User: The target is a CYTH domain-containing protein from Nitrospirota.

Target sequence: MSAAPLIFRKNTLIEKHQIEGNDPPGRSFSRAVLITRTATGYTAKAQYESVVVETPSLPTIAEALRHLAGQLQKIGFRRLRTRLNFRGKKYYAEKEPWVDYPDPA

Starting nanobody sequence: EVQLLESGGGLVQPGGSLRLSCAASGFIIKFYAMSWVRQAPGKGPEWVSGILQDPSLTYYADSVQGRFTISRDNSKNTLYLQMNSLRAEDTAVYYCARPKLIINHNDNIILIEESRGQGTLVTVSS

Folding the sequences together gives this model.
Amino acid sequence: MSAAPLIFRKNTLIEKHQIEGNDPPGRSFSRAVLITRTATGYTAKAQYESVVVETPSLPTIAEALRHLAGQLQKIGFRRLRTRLNFRGKKYYAEKEPWVDYPDPA
Amino acid sequence: EVQLLESGGGLVQPGGSLRLSCAASGFIIKFYAMSWVRQAPGKGPEWVSGILQDPSLTYYADSVQGRFTISRDNSKNTLYLQMNSLRAEDTAVYYCARPKLIINHNDNIILIEESRGQGTLVTVSS
Repeated sequence: MSAAPLIFRKNTLIEKHQIEGNDPPGRSFSRAVLITRTATGYTAKAQYESVVVETPSLPTIAEALRHLAGQLQKIGFRRLRTRLNFRGKKYYAEKEPWVDYPDPA
Repeated sequence: EVQLLESGGGLVQPGGSLRLSCAASGFIIKFYAMSWVRQAPGKGPEWVSGILQDPSLTYYADSVQGRFTISRDNSKNTLYLQMNSLRAEDTAVYYCARPKLIINHNDNIILIEESRGQGTLVTVSS
């Protein structure tokens, strides 16, 4: 059996969530959050205009989403909430609850 | 079309001050992170300072911390750099830039220059 060594596992996009809120100047926004399974957990990534954020790999999707919301809050995003849109090919949106991320003090 | 026009450079003695301006057109400055980059003769570009969409969030290179202040006036669509206690090593062409703002997987804030103006020369000399 001939094979090249397999050095890396490919990370896998597994879910898309919606994130909503206000940007630092106060405009409403709505964007996708991409959840990727990694060797050690999950990452969350979002892009809004010229802003790109990506979390560390964290043990649960909920922790990755909370961390991503915290990254955005650190640079002035407010009134953040997320909702599951897709898991694999399946669409969830309207029937899924929103998770709110309270504004920092 | 995005345009950035720097002004306010000149010849100044060590210990002096200058205020640089950057007039922006083609976009609304308050919706973007903005930065100053400088290039000394014969050297590569060096990031100097940045300001985020939240104007209270400002950042400085170690070499200018405490001496330079970045700010902007959203009503004039203009970015500023107040430079105090100038030194010979501050001699450079200063560029204003509109970077991409990245928060990476280590929670570091990174500003990557994507467009800049033509620059304004600052010469600090006795």

Every structure and every effect on binding discussed here is computed rather than measured.

What does the binder edit D107->E do in the first round?

Advisor: D107->E is predicted to diminish binding sharply. In the binder's CDR3 loop, D107 hydrogen-bonds to target H67 and Q71, both helical residues. Glutamate keeps the charge but reaches one carbon farther, and the nanobody can no longer be placed reliably. This suggests that the acid's position matters, beyond its charge. The starting design stays.

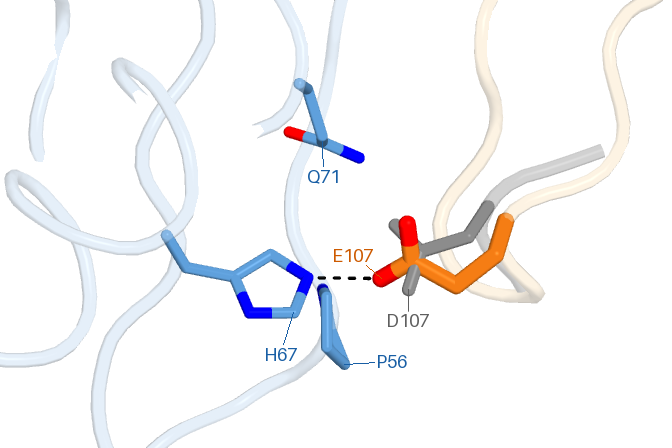
D107->E, with the old side chain in gray, the new one in orange, and target P56, H67 and Q71 in blue. Throughout, dashed lines are the polar contacts of just the one model drawn; the description keeps to bonds found in a majority of the models.

User: What about L101->I, also in CDR3?

Advisor: Predicted binding is reduced, so leucine stays. Either residue forms backbone hydrogen bonds with target S50 and V52 and rests against target V51, and binder Q53 gains a contact with target P25. The contacts don't explain the drop, though isoleucine's branch near the backbone may fit less comfortably.

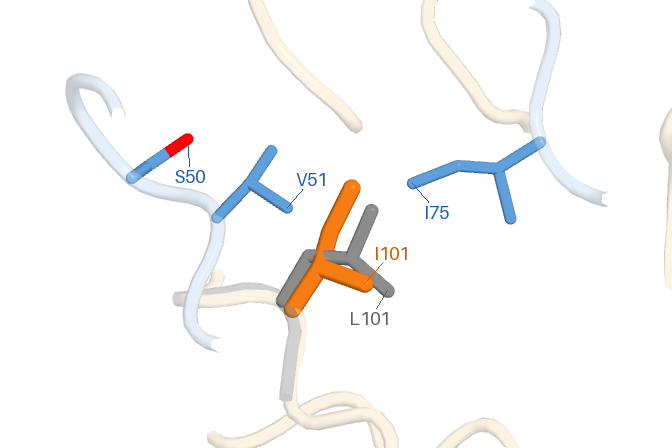
L101->I beside target S50, V51 and I75.

User: How does I103->M fare in the same loop?

Advisor: It underperforms badly in silico and is dropped. Binder I103 pairs its backbone with target V52 and E54, while its side chain lies against V53 on the target's strand and Q71 and I75 on its helix. Methionine keeps most of this but trades I75 for target K74. A long, flexible chain probably fills the space between strand and helix less snugly.

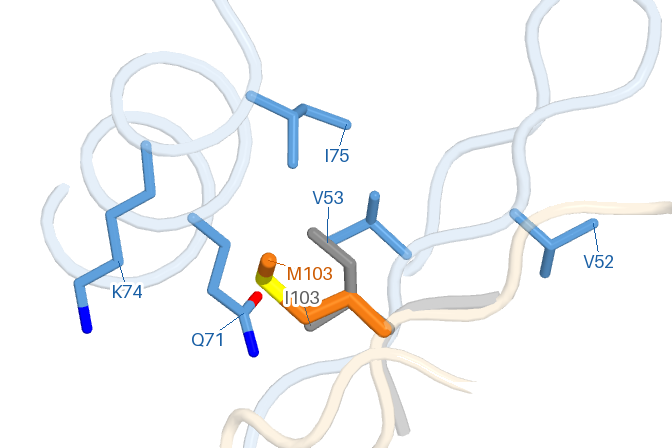
I103->M among target V52, V53, Q71, K74 and I75.

User: And D107->G?

Advisor: This edit is predicted to be very harmful. Glycine removes the carboxylate that bonds to target H67 and Q71, and no dependable arrangement of the complex emerges. Losing those bonds is a likely cause, perhaps along with a floppier loop. Aspartate remains.

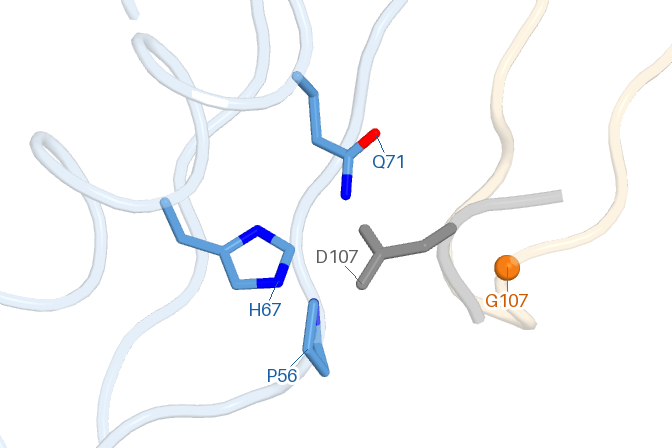
D107->G near target P56, H67 and Q71.

User: What happens with F31->Y in CDR1?

Advisor: Predicted binding is essentially unchanged. Both rings lie against target P25 and R27, and binder Q53 picks up target P25. Proline and arginine each offer a good surface for an aromatic face, and the added hydroxyl seems to contribute little. The starting sequence is still the best design so far.

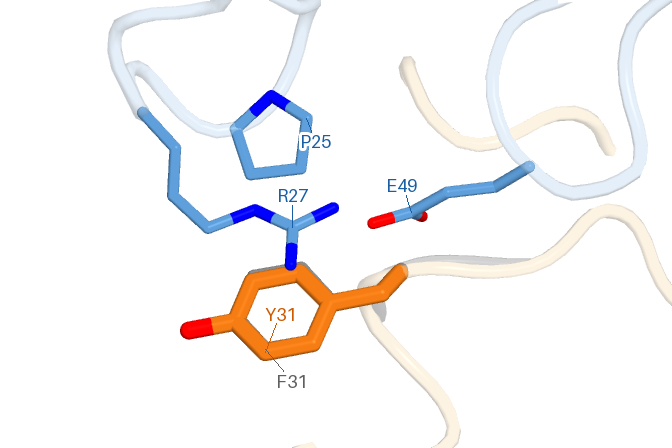
F31->Y with target P25, R27 and E49.

User: What does I103->T do?

Advisor: It is predicted to diminish binding greatly and is set aside. Isoleucine's contacts with target V53, Q71 and I75 give way to an uncertain placement of the binder. Threonine is similarly branched but smaller and polar, so branching without enough hydrophobic surface appears insufficient.

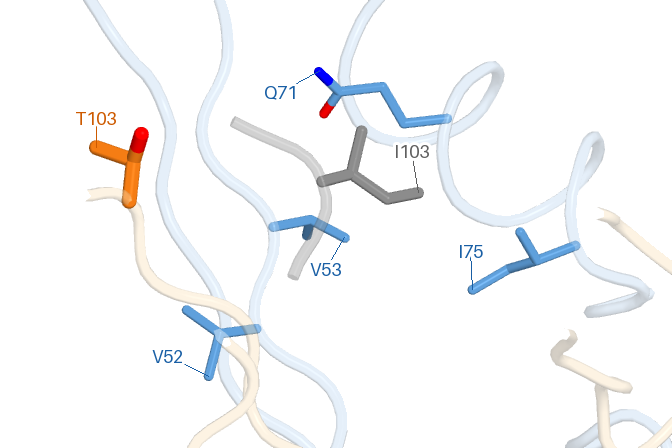
I103->T, overlaid on the earlier pose, with target V52, V53, Q71 and I75.

User: How about L101->G?

Advisor: Predicted binding is severely reduced, and leucine is retained. Glycine has no side chain to cover target V51, and the modelled complex becomes unreliable. Its flexibility may also undermine the backbone pairing with target S50 and V52.

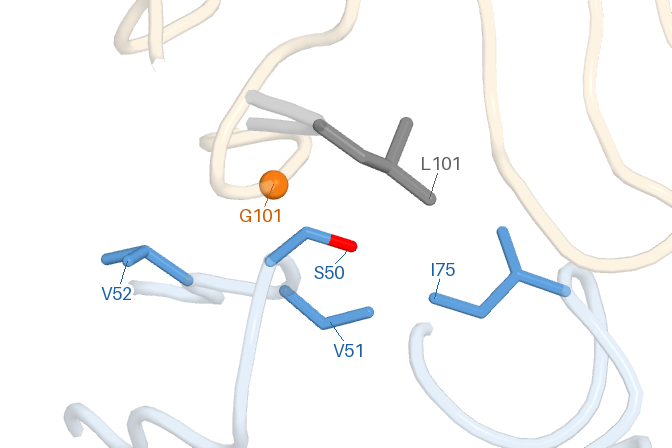
L101->G beside target S50, V51, V52 and I75.

User: And I103->W?

Advisor: It underperforms by a wide margin in silico, so isoleucine stays. Where isoleucine nestles among target V53, Q71 and I75, tryptophan yields no trustworthy structure. Its double ring is hydrophobic but probably too bulky for this space.

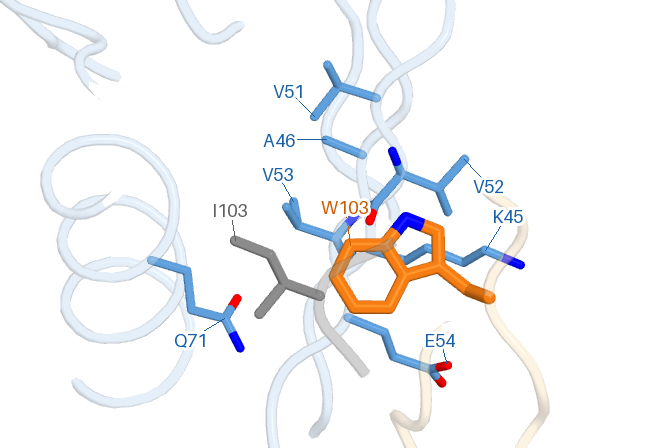
I103->W, overlaid on the earlier pose, with target residues including V51, V52, V53, E54 and Q71.

User: What is the effect of L52->I in the binder's CDR2?

Advisor: It is predicted to be harmful and is not kept. Binder L52 leans on target I75, whereas isoleucine makes no consistent contact with the target. Moving the branch toward the backbone seems to pull the hydrophobic surface out of reach.

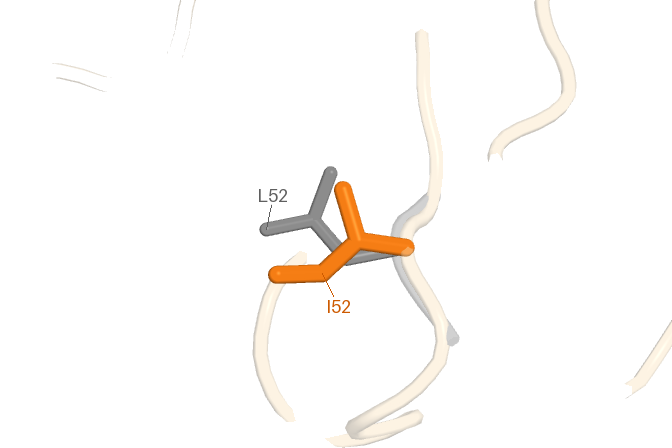
L52->I, with the old binder overlaid on the new pose.

User: What about I102->V in CDR3?

Advisor: I102->V is predicted to boost binding, giving a new best design so far. Both residues only graze target V52. Binder Q53 gains target P25, but that also happens in earlier rounds without a benefit, so the contacts leave the gain unexplained.

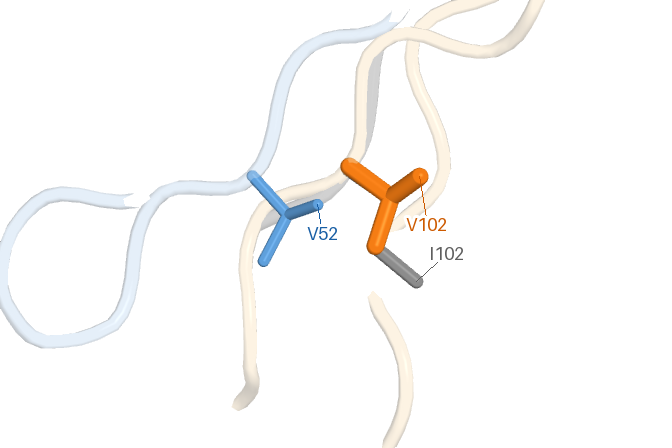
I102->V next to target V52.

User: On that design, how does L57->W in CDR2 do?

Advisor: Predicted binding is greatly reduced, so leucine stays. Binder L57 sits against I75 at the end of the target's helix, and with tryptophan the binder's position is in doubt. The large, rigid ring may be unable to reproduce leucine's close aliphatic fit.

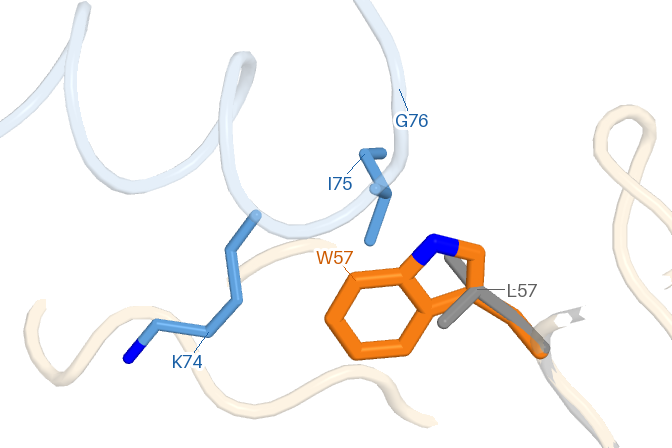
L57->W, overlaid on the earlier pose, with target K74, I75 and G76.

User: What does P99->N do in CDR3?

Advisor: It outperforms the best design so far in silico and is carried forward with I102->V. Proline and asparagine alike only brush target S50. Elsewhere, binder D107 now nestles against target H67 as well as bonding to it, while binder Q53 loses target P25. Removing proline's backbone constraint may let CDR3 settle more favorably.

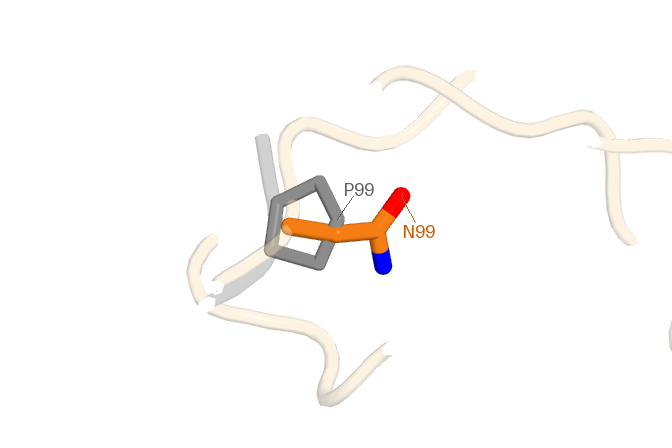
P99->N in the binder.

User: How about L57->Y?

Advisor: It is predicted to be strongly harmful and is dropped. Tyrosine keeps the contact with target I75, adds one with target K74 and hydrogen-bonds to that lysine's backbone. However, binder D107 loses its close fit against target H67. Accommodating the ring may shift the binder, at a cost the added contacts do not repay.

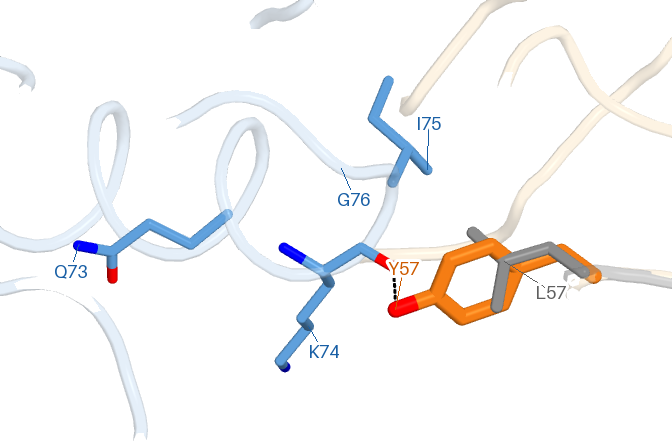
L57->Y with target Q73, K74, I75 and G76.

User: And L57->S?

Advisor: This edit is predicted to diminish binding steeply, and leucine remains. Serine gives up target I75 and merely skims target K74, and binder D107 again loses its snug contact with target H67. Taken with the aromatic variants, this suggests that the position needs a medium-sized aliphatic side chain.

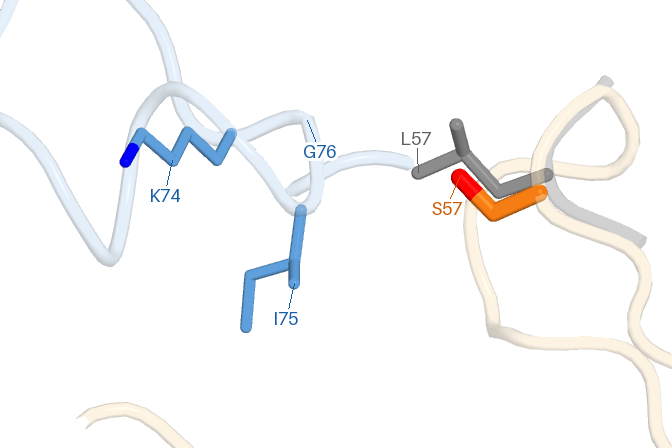
L57->S beside target K74, I75 and G76.

User: What happens with I103->L?

Advisor: Predicted binding is reduced, so the edit is not kept. Leucine preserves the backbone bonds to target V52 and E54 and the contacts with target V53, Q71 and I75, but binder D107 no longer presses against target H67. The penalty is milder than for methionine, threonine or tryptophan, suggesting that size and hydrophobicity supply part of the fit and isoleucine's shape the rest.

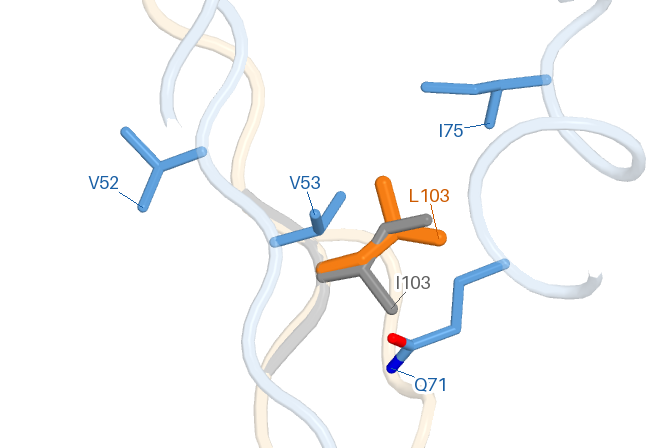
I103->L among target V52, V53, Q71 and I75.

User: How does K100->I in CDR3 fare?

Advisor: Predicted binding is improved, and the edit joins the best design so far. Lysine lies against target V52, while isoleucine has only glancing contact with target S50 and V52, so the contacts don't account for the gain. One possibility is that isoleucine, which favors extended backbones, steadies the neighboring binder segment that pairs with the target's strand.

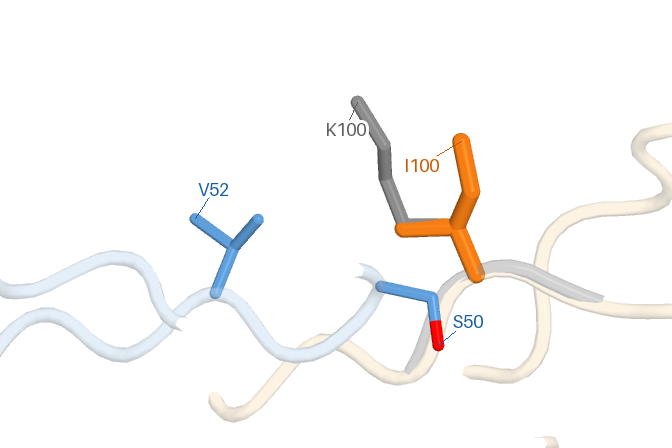
K100->I near target S50 and V52.

User: What does F31->Y do on this background?

Advisor: It is predicted to be harmless, with no clear benefit. Tyrosine meets target P25 and R27 just as phenylalanine does, so the CDR3 edits do not appear to alter this site's tolerance for either ring. Phenylalanine stays.

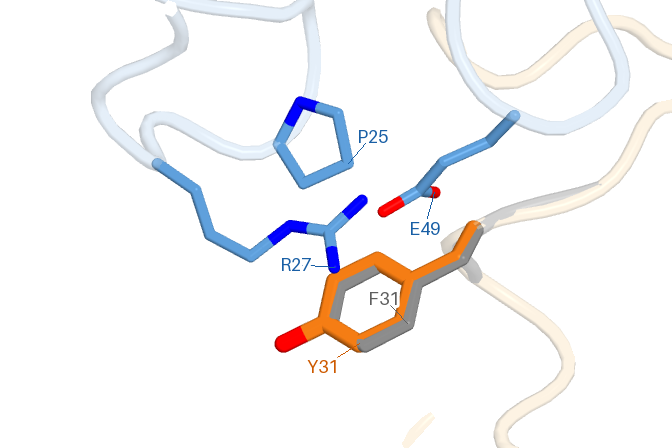
F31->Y alongside target P25, R27 and E49.

User: And F31->S?

Advisor: It underperforms heavily in silico and is set aside. Serine loses target P25 and R27, leaving only faint contact with target E49 and S50. Since tyrosine is tolerated, the likely problem is the missing ring surface.

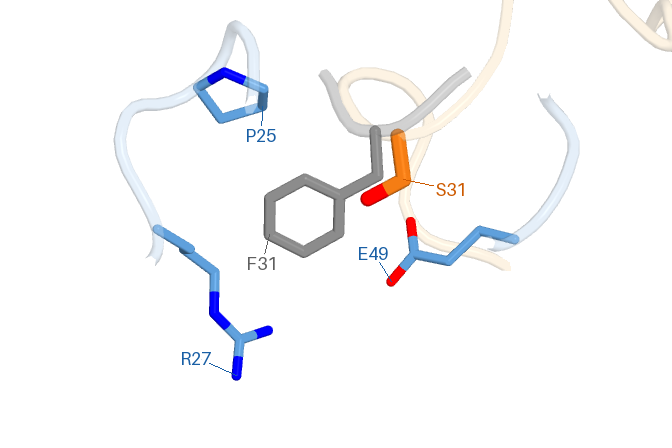
F31->S with target P25, R27 and E49.

User: What about Q53->P in the binder's CDR2?

Advisor: Predicted binding is sharply reduced, so glutamine remains. Glutamine contacts target P24, and proline contacts both that residue and target P25, which doesn't explain the loss. Proline restricts the backbone and lacks glutamine's polar groups, so it may distort CDR2 right beside binder L52.

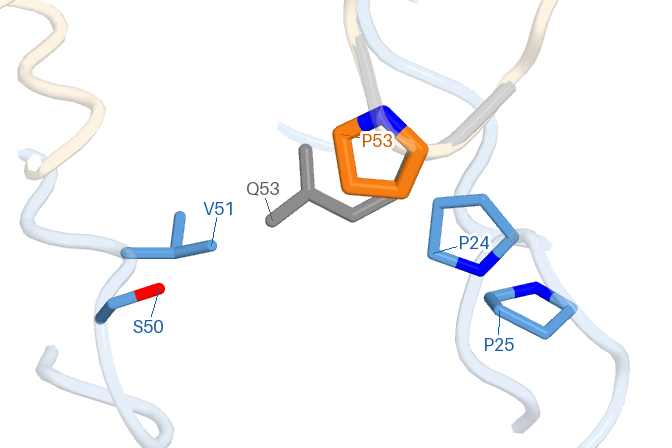
Q53->P near target P24, P25, S50 and V51.

User: Which design is best overall, and what does this target want from a binder?

Advisor: The best design carries P99->N/K100->I/I102->V and far outperforms the starting design in silico, with a confidently predicted interface.

Its sequence is: EVQLLESGGGLVQPGGSLRLSCAASGFIIKFYAMSWVRQAPGKGPEWVSGILQDPSLTYYADSVQGRFTISRDNSKNTLYLQMNSLRAEDTAVYYCARNILVINHNDNIILIEESRGQGTLVTVSS

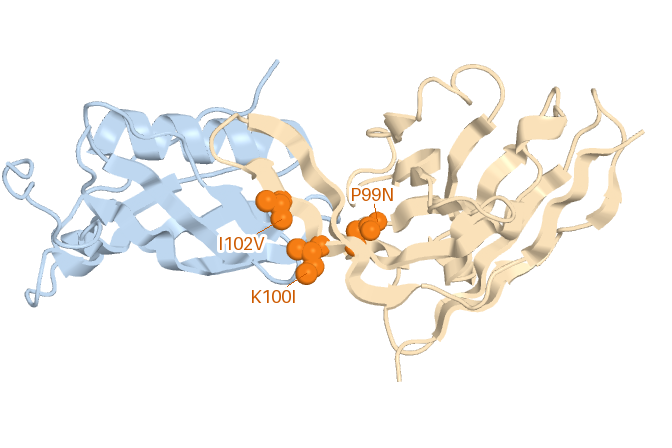
The whole complex, with the target in pale blue, the binder in pale orange and the side chains of P99->N/K100->I/I102->V as orange spheres.

The predictions favor a CDR3 that pairs its backbone with target S50, V52 and E54 while presenting well-fitted aliphatic side chains. Leucine at binder position 101 covers target V51 and, in this design, I75. Isoleucine at binder position 103 fits among target V53, Q71 and I75. Farther along the loop, a short aspartate at 107 bonds to target H67 and Q71.

Around that core, the predictions favor binder leucines at 52 and 57 against target I75, and phenylalanine or tyrosine at 31 against target P25 and R27. Binder Q53 meets target P24, and binder Y32, which is never varied, meets target S50. Asparagine, isoleucine and valine are preferred at binder positions 99, 100 and 102, where they hardly reach the target and may act through loop shape.

The edits to avoid, by these predictions, are glycine at binder 101 or 107, a longer acid at 107, serine at 31 or 57, large rings at 57 or 103, methionine or threonine at 103, and proline at 53. Even exchanging leucine and isoleucine at binder 52, 101 or 103 reduces predicted binding, so these hydrophobic sites appear to select for exact shape.